Side-chain chemistry at a nanobody interface

How can a protein grip a surface where greasy side chains lie among charges of both signs? It must cover the nonpolar groups without burying a charge that has no partner. This is the problem posed by a largely helical site on a bacterial iron-only hydrogenase system regulator. Every structure here, and every verdict on whether a change helps binding, comes from computation rather than measurement.

Target sequence: MDLRIAIVGIIVEDIKVSDKVNEVLHEYSQYIEGRMGLPKVDENVNVISIVMKAPQDEISAMTGKIGMIENVNCKAVYSRA

Starting nanobody: QVQLQESGGGLVQPGGSLRLSCAASGTILGKYGSGWYRQAPGKERELVASIKKSGRTTYAESVEGRFTISRDNVKNTLYLQMNSLKPEDTAMYYCRDVMAESWGQGTQVTVSS

A model of the two together, with the target as the first chain:
């Protein structure tokens, strides 16, 4: 199974769900190569940027799960194949 | 432990309809969000529909207008109503919830021309 590299951007606009976002990231921690978090970029906005190296199926599963959470925007930028 | 069981797949002709169901145990669906993925032969799983805690829905462009995701909180069940089915909708369909850490067995949808 081929591994992909992606930068995943996450914007959390409700601090009440921040812990759940972090729990999902922990679930996929084996695939996370690096992480930067900026709490309180604005009043109720946290920003998380991560670098993943994983099968595309796992990247899609994680980003889909995070994107299902209310007030959370999650997008991946993939390296070229 | 959260467990999800998909059902309702089958063989249909193009233009037909199916309703998929996803029964959950070990959690209440929709505490954070739920969705449906599909995996066609030789392809990666892709998210086709999601429903947030508020009930707000999103759809992949390829299925918008034809598929409807819904949640019955009394039955703790997630649904995917699939109308105007096309051969390219042929895939194994999986439900997922933010609280679930594993995939279910899925339910096969086959649209034969």
């Amino acid at each position: 199974m081929d591994l992909r590299i992606a930068i995943v951007g996450i914007i959390v606009e409700d601090i009440k769900v921040s812990d759940k976002v972090n729990e999902v990231l922990h679930e996929y921690s084996q695939y996370i190569e690096g992480r930067m978090g900026l709490p309180k970029v604005d009043e109720n906005v946290n920003v998380i940027s991560i670098v993943m190296k994983a099968p595309q199926d796992e990247i899609s599963a994680m980003t889909g799960k995070i994107g299902m959470i209310e007030n959370v925007n999650c997008k991946a930028v993939y390296s070229r194949a | 432990q959260v467990q999800l069981q998909e059902s309702g797949g089958g063989l249909v002709q193009p233009g037909g309809s199916l309703r998929l169901s996803c029964a959950a145990s070990g959690t209440i669906l929709g505490k954070y969000g739920s969705g449906w993925y599909r995996q066609a032969p030789g392809k990666e799983r892709e998210l086709v529909a999601s429903i947030k805690k508020s009930g707000r829905t999103t759809y992949a462009e390829s299925v918008e207008g034809r598929f409807t995701i819904s949640r019955d909180n009394v039955k703790n069940t997630l649904y995917l109503q699939m109308n105007s089915l096309k051969p390219e909708d042929t895939a194994m369909y999986y439900c997922r919830d933010v609280m679930a850490e594993s995939w279910g067995q899925g339910t096969q949808v086959t649209v034969s021309s």

Numbering runs sequentially along each chain, without an antibody scheme. On the target, Met68 and Ile69 offer nonpolar surface, Lys20 and Lys65 positive charge, and Glu27, Asp57 and Glu70 negative charge. The nanobody meets them with its framework and its three binding loops, CDR1 to CDR3. Each variant alters the current lead, the best binder so far, and is judged against it.

1. The first variant combines p.Tyr32Trp, p.Lys52Arg and p.Arg96Lys. In CDR1, Tyr32 rests on target Lys20 and Ile69. In CDR2, Lys52 hydrogen-bonds to the target's Gly67 backbone and touches its Glu70. In CDR3, Arg96 pairs with target Glu27 and hydrogen-bonds to target Tyr28, but sits near the target's positive Lys65. With these substitutions, predicted affinity rises, and all three are carried forward. Trp32 now covers target Val17 and Lys20, Arg52 adds contact with target Met68, and Lys96 lies against target Lys65. Salt bridges from binder positions 96 and 56 disappear, so better nonpolar packing may be compensating, though no single substitution can be credited.

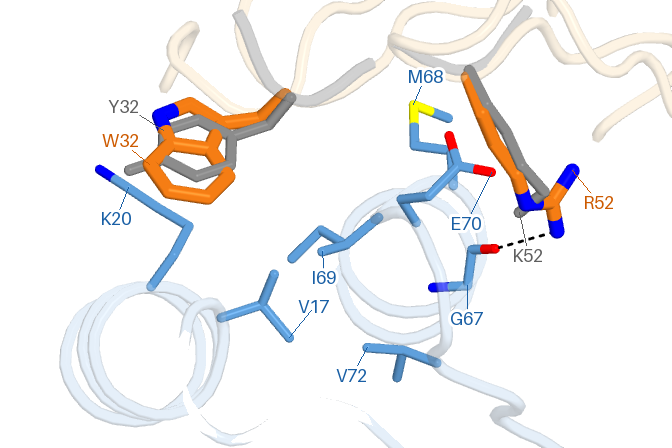
Here p.Lys52Arg and p.Tyr32Trp appear near target Val17, Lys20, Met68 and Glu70, with old side chains gray, new ones orange and target residues blue. Throughout, dashed lines are the polar contacts of just the one model drawn; the text goes by what most predictions agree on, which may be fewer bonds.

2. Next come p.Gly33Ser, p.Gly35Phe and p.Met99Tyr. Both CDR1 glycines graze target Met68, while Met99 in CDR3 brushes target Lys20. Predicted association is strongly disfavored relative to the current lead, and no reliable pose emerges. Glycine has no side chain, so these positions may provide clearance for the methionine that larger residues would fill.

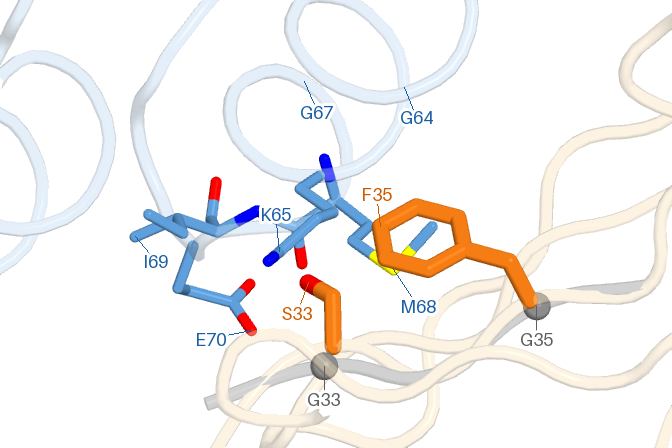
Overlaid on the lead's pose, p.Gly35Phe and p.Gly33Ser appear near target Gly64, Gly67 and Met68.

3. Consider p.Arg52His, p.Val98Glu and p.Glu101Pro. Arg52 bonds to the target's Gly67 backbone, Val98 nestles among target Lys20, Lys65, Met68 and Ile69, and Glu101 lies against the like-charged target Glu27. The computed call on binding is strongly unfavorable, with no dependable placement. Burying a carboxylate in the valine's largely nonpolar niche is a plausible cause, although proline could also distort CDR3.

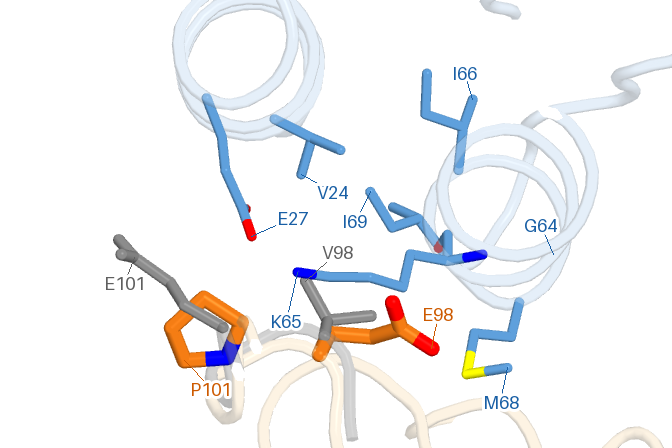
The overlay shows p.Val98Glu and p.Glu101Pro near target Glu27, Lys65, Met68 and Ile69.

4. This variant carries p.Gly35Arg, p.Ser54Arg and p.Asp97Arg. Gly35 skims target Met68, Ser54 in CDR2 holds target Glu70 through backbone and side-chain hydrogen bonds, and Asp97 in CDR3 just reaches target Lys65. The expectation is that binding weakens greatly, and the complex cannot be modelled reliably. Arginine could in principle pair with glutamate, but three long cations may crowd the site and repel the target's lysine.

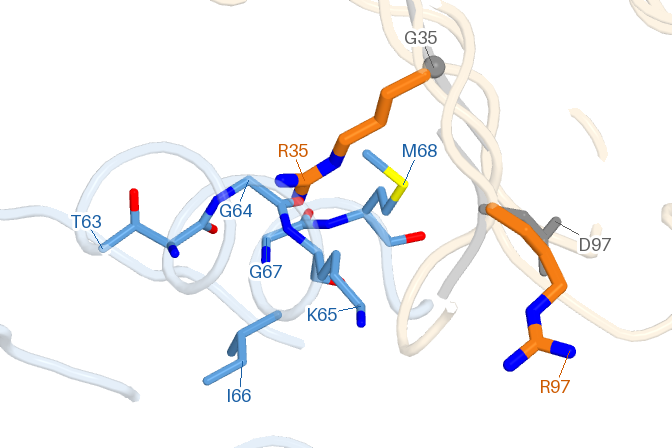
On the lead's pose, p.Gly35Arg and p.Asp97Arg are drawn near target Gly64, Lys65 and Met68.

5. Now take p.Gly35Asn, p.Ser50Gln and p.Ser54Pro. Gly35 lightly touches target Met68, Ser50 in CDR2 rests against it, and Ser54 bonds to target Glu70. Introduced together, they severely compromise predicted affinity and leave the pose uncertain. Proline has neither a hydroxyl nor a backbone NH to donate to glutamate, and the two amides may crowd the methionine.

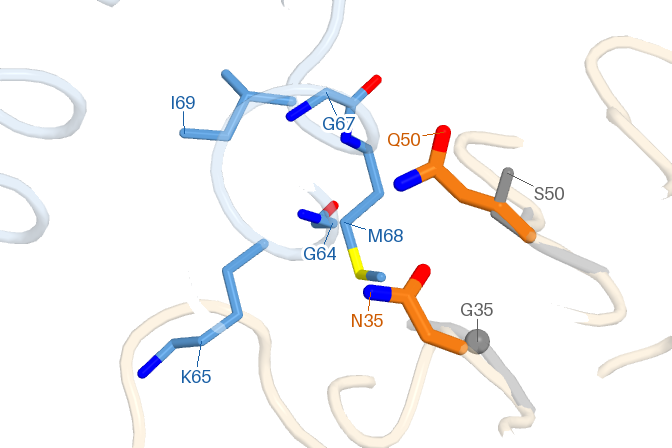
Superimposed on the lead, p.Ser50Gln and p.Gly35Asn appear beside target Gly67 and Met68.

6. Here the substitutions are p.Trp32Arg, p.Arg56Gly and p.Asp97Tyr. Trp32 covers target Val17 and Lys20, while Arg56 in CDR2 and Asp97 make only glancing contact with target Glu70 and Lys65, respectively. The variant falls far short of the current lead in the prediction, without a credible pose. One likely cost is trading an aromatic surface for a positive charge beside the target's Lys20.

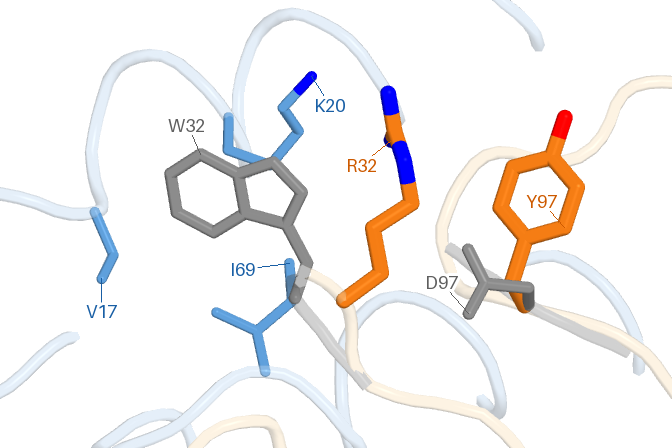
The overlay places p.Trp32Arg and p.Asp97Tyr alongside target Val17, Lys20 and Ile69.

7. The pair p.Gly33Asp and p.Ser50Tyr alters two small neighbors of target Met68, the glycine grazing it and the serine lying against it. With these changes, modelled affinity drops steeply and no trustworthy complex forms. Aspartate would bring charge to a greasy side chain, and tyrosine may be too bulky for the available space.

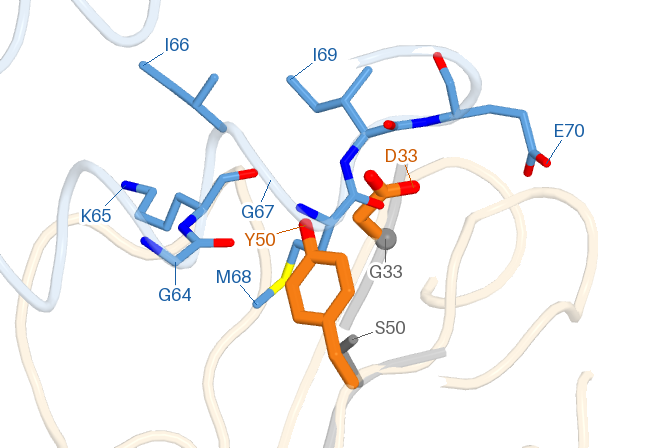
Laid onto the lead's pose, p.Ser50Tyr and p.Gly33Asp appear around target Gly67, Met68 and Ile69.

8. Next, p.Arg52Lys accompanies p.Glu101His. Arg52 bonds to the target's Gly67 backbone and touches its Met68 and Glu70, while Glu101 still faces target Glu27. Predicted association is favored over the current lead, and both substitutions are kept. The restored Lys52 retains the backbone bond and glutamate contact but leaves the methionine, and His101 rests against target Glu27. Elsewhere, binder Tyr37 replaces Ser50 against target Met68, and binder Met99 settles on target Lys20. Relief of repulsion between the two glutamates is a reasonable explanation, though it is not tested alone.

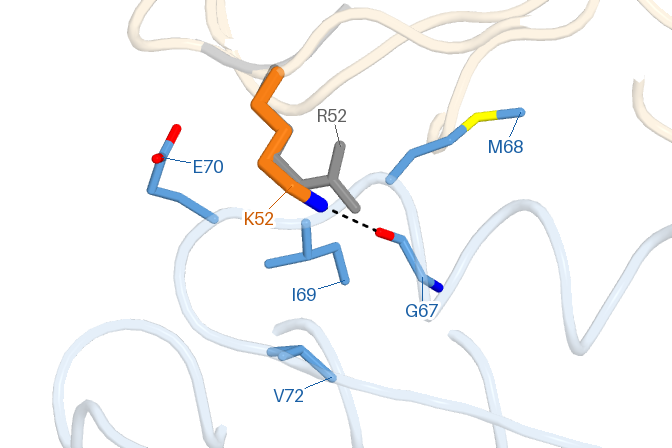
The close-up shows p.Arg52Lys near target Gly67, Met68 and Glu70.

9. Consider p.Ile28Asp, p.Arg56Glu and p.Lys96Trp. Neither Ile28 in CDR1 nor Arg56 has a steady target contact, while Lys96 lies against target Lys65 and Met68. The computed call is favorable, making this variant the current lead. Trp96 packs against target Ala61 and Lys65 and hydrogen-bonds to that alanine's backbone. Binder Ser50 and Lys52 regain target Met68, though Lys52 loses its backbone bond. Asp28 stays clear of the target, and Glu56 sits near the like-charged target Glu70. Tryptophan is the likeliest contributor, since it replaces a cation beside a lysine with a broad ring that can also donate a hydrogen bond.

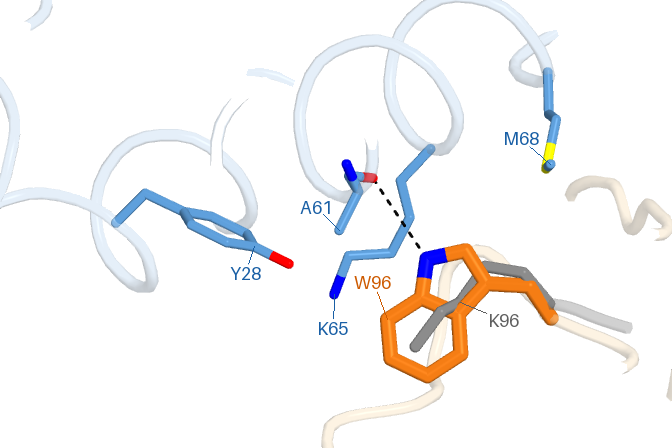
The close-up shows p.Lys96Trp among target Tyr28, Ala61, Lys65 and Met68.

10. This variant introduces p.Gly35His, p.Ser50Arg and p.Ser54Trp. Gly35 and Ser50 border target Met68, and Ser54 is hydrogen-bonded to target Glu70. Binding is expected to weaken sharply, and the pose is unresolved. All three substitutions add considerable volume, which may prevent close approach, and the serine hydroxyl that suits the glutamate is gone.

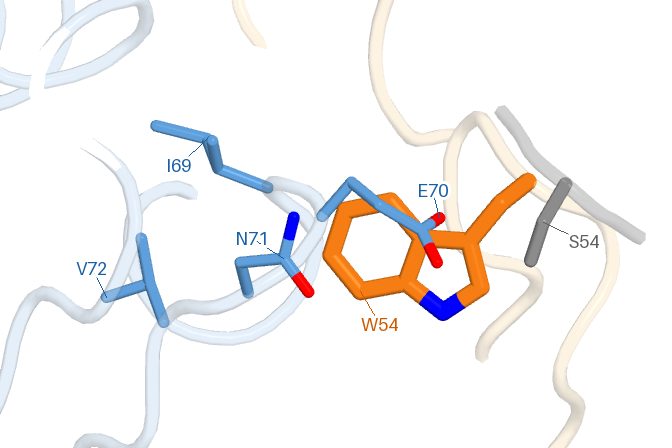
Overlaid on the lead, p.Ser54Trp appears near target Ile69, Glu70 and Asn71.

11. Now take p.Trp32Tyr, p.Gly33Met and p.Asp97Glu. Trp32 leans on target Lys20, while Gly33 and Asp97 just brush target Met68 and Lys65, respectively. Together they give a much poorer predicted affinity and no convincing pose. Tyrosine already occupies position 32 in the starting complex, so suspicion falls on the other two. Even a nonpolar side chain may be too large at position 33, and aspartate's length may matter as well as its charge.

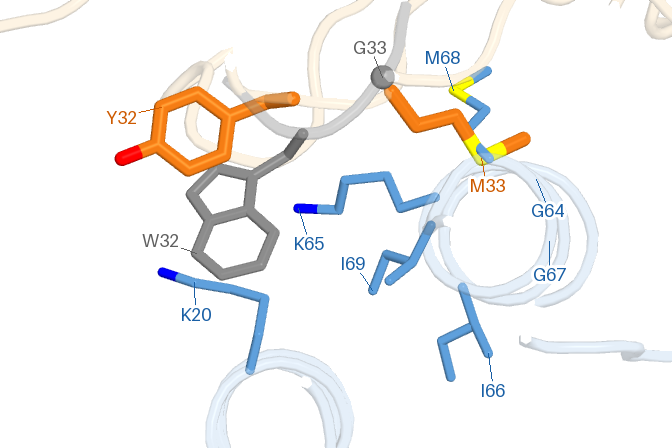
The overlay shows p.Trp32Tyr and p.Gly33Met near target Lys20, Met68 and Ile69.

12. The substitutions here are p.Ser50Lys, p.Asp97Gln and p.His101Phe. Ser50 contacts target Met68, Asp97 skims target Lys65, and His101 in the current lead both touches and hydrogen-bonds to target Glu27. In the model, this variant badly underperforms the lead and finds no reliable placement. Phenylalanine cannot supply histidine's hydrogen bond, and lysine may put a long, charged chain against the methionine.

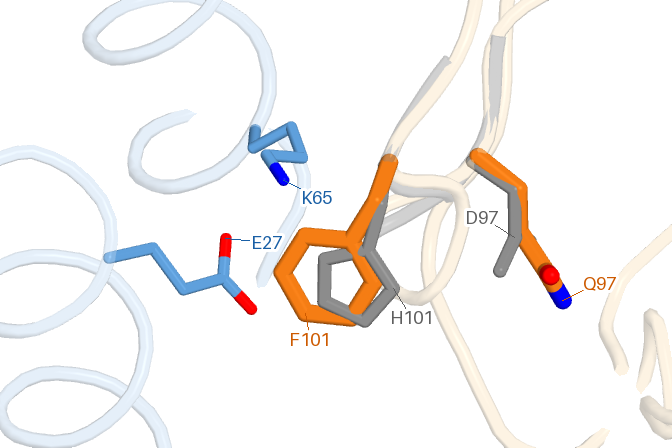
On the lead's pose, p.His101Phe and p.Asp97Gln are drawn with target Glu27 and Lys65.

13. The pair p.Ser54Leu and p.Glu56Asp concerns target Glu70, which Ser54 bonds to and Glu56 approaches with like charge. Through these changes, predicted affinity falls heavily and the pose becomes uncertain. Aspartate preserves the charge at position 56, so replacing the serine hydroxyl with a greasy group beside a carboxylate seems the likelier cause.

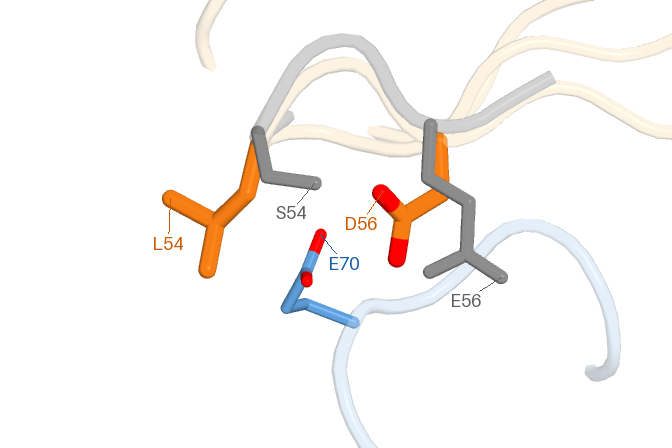
Superimposed on the lead, p.Ser54Leu and p.Glu56Asp appear with target Glu70.

14. Next, p.Gly33Phe joins p.Ser50Tyr, where the glycine grazes target Met68 and the serine rests on it. Modelled association is heavily disfavored against the current lead, with no dependable complex. Aromatic rings often pack well on methionine, but they need room, and these positions apparently offer little.

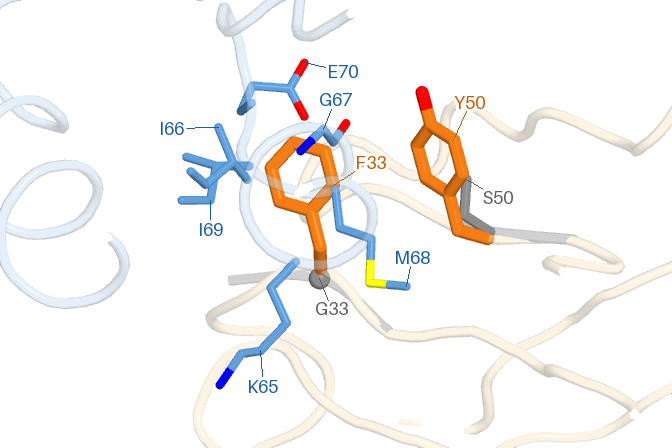
The overlay places p.Ser50Tyr and p.Gly33Phe around target Gly67, Met68 and Ile69.

15. Consider p.Trp32Asp, p.Ser50Ile and p.His101Tyr. The outgoing residues touch target Lys20, Met68 and Glu27, respectively, the histidine also through a hydrogen bond. The computed verdict is strongly unfavorable, and the pose is unreliable. Aspartate might attract the lysine, but it cannot cover that residue's hydrocarbon stem as a ring does. The bulkier isoleucine and tyrosine may add to the cost.

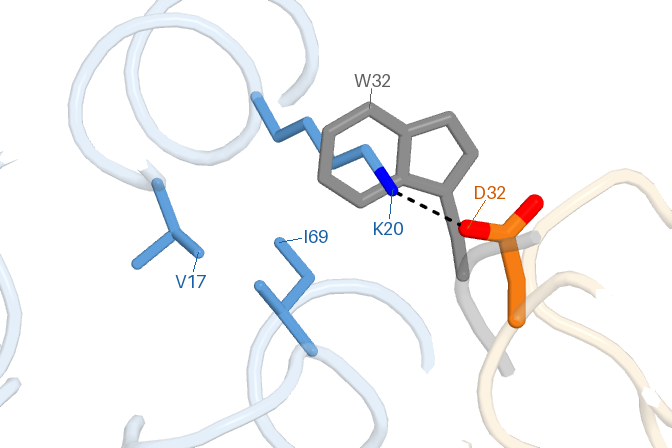
The close-up shows p.Trp32Asp near target Val17, Lys20 and Ile69.

16. This variant pairs p.Ser50Asp with p.Asp97Lys. Ser50 lies against target Met68, and Asp97 makes marginal contact with target Lys65. Binding is expected to weaken greatly, and no credible pose results. One substitution would put a carboxylate against nonpolar surface and the other a cation near a lysine, so either could be responsible.

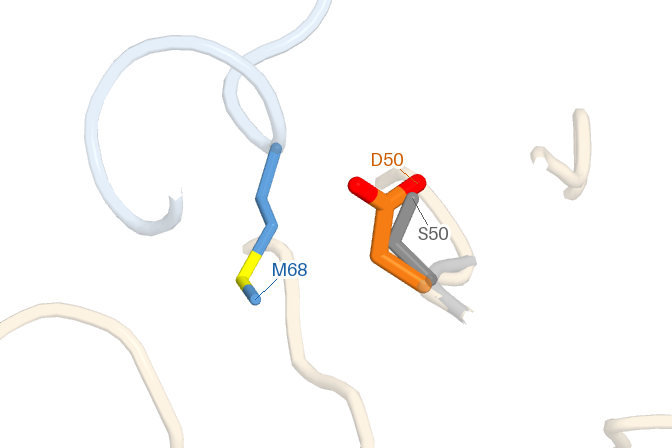
Laid onto the lead's pose, p.Ser50Asp appears beside target Met68.

The best design overall is variant 9, which has a confidently modelled interface and is predicted to bind far better than the starting nanobody. Its net substitutions are p.Ile28Asp, p.Tyr32Trp, p.Arg56Glu, p.Arg96Trp and p.Glu101His.

Final sequence: QVQLQESGGGLVQPGGSLRLSCAASGTDLGKWGSGWYRQAPGKERELVASIKKSGETTYAESVEGRFTISRDNVKNTLYLQMNSLKPEDTAMYYCWDVMAHSWGQGTQVTVSS

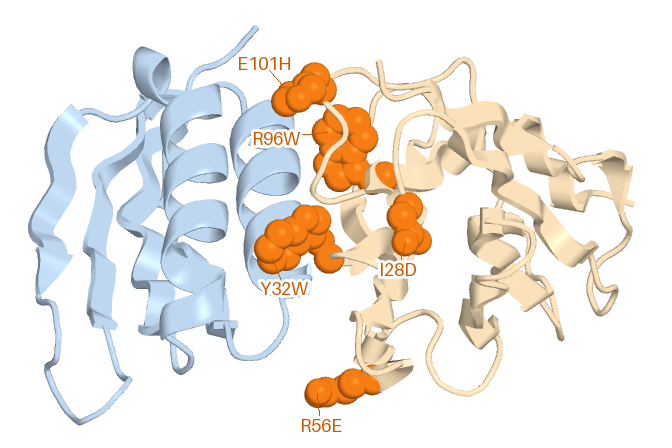
The whole final complex shows the target in pale blue, the binder in pale orange and side chains that differ from the start as orange spheres.

What does this target want? The predictions favor nonpolar cover for its lysines: binder Trp32 and Met99 on target Lys20, Trp96 on target Ala61 and Lys65, and Val98 among both lysines and target Ile69. They favor hydrogen-bond donors at its glutamates, with binder Ser54 at target Glu70 and His101 at target Glu27, while binder Lys52 spans target Met68 and Glu70. The framework holds the far end, where Arg45 forms a salt bridge with target Asp57 and Tyr37 bonds to the target's Ser60 backbone.

The predictions also favor keeping binder Gly33, Gly35 and Ser50 small around target Met68, and retaining Asp97, although its slight contact does not explain why. Avoid added bulk or charge around that methionine, charge at binder positions 32 and 98, and loss of the hydroxyl at 54. Because the substitutions always come in groups, these preferences remain inferences from combinations.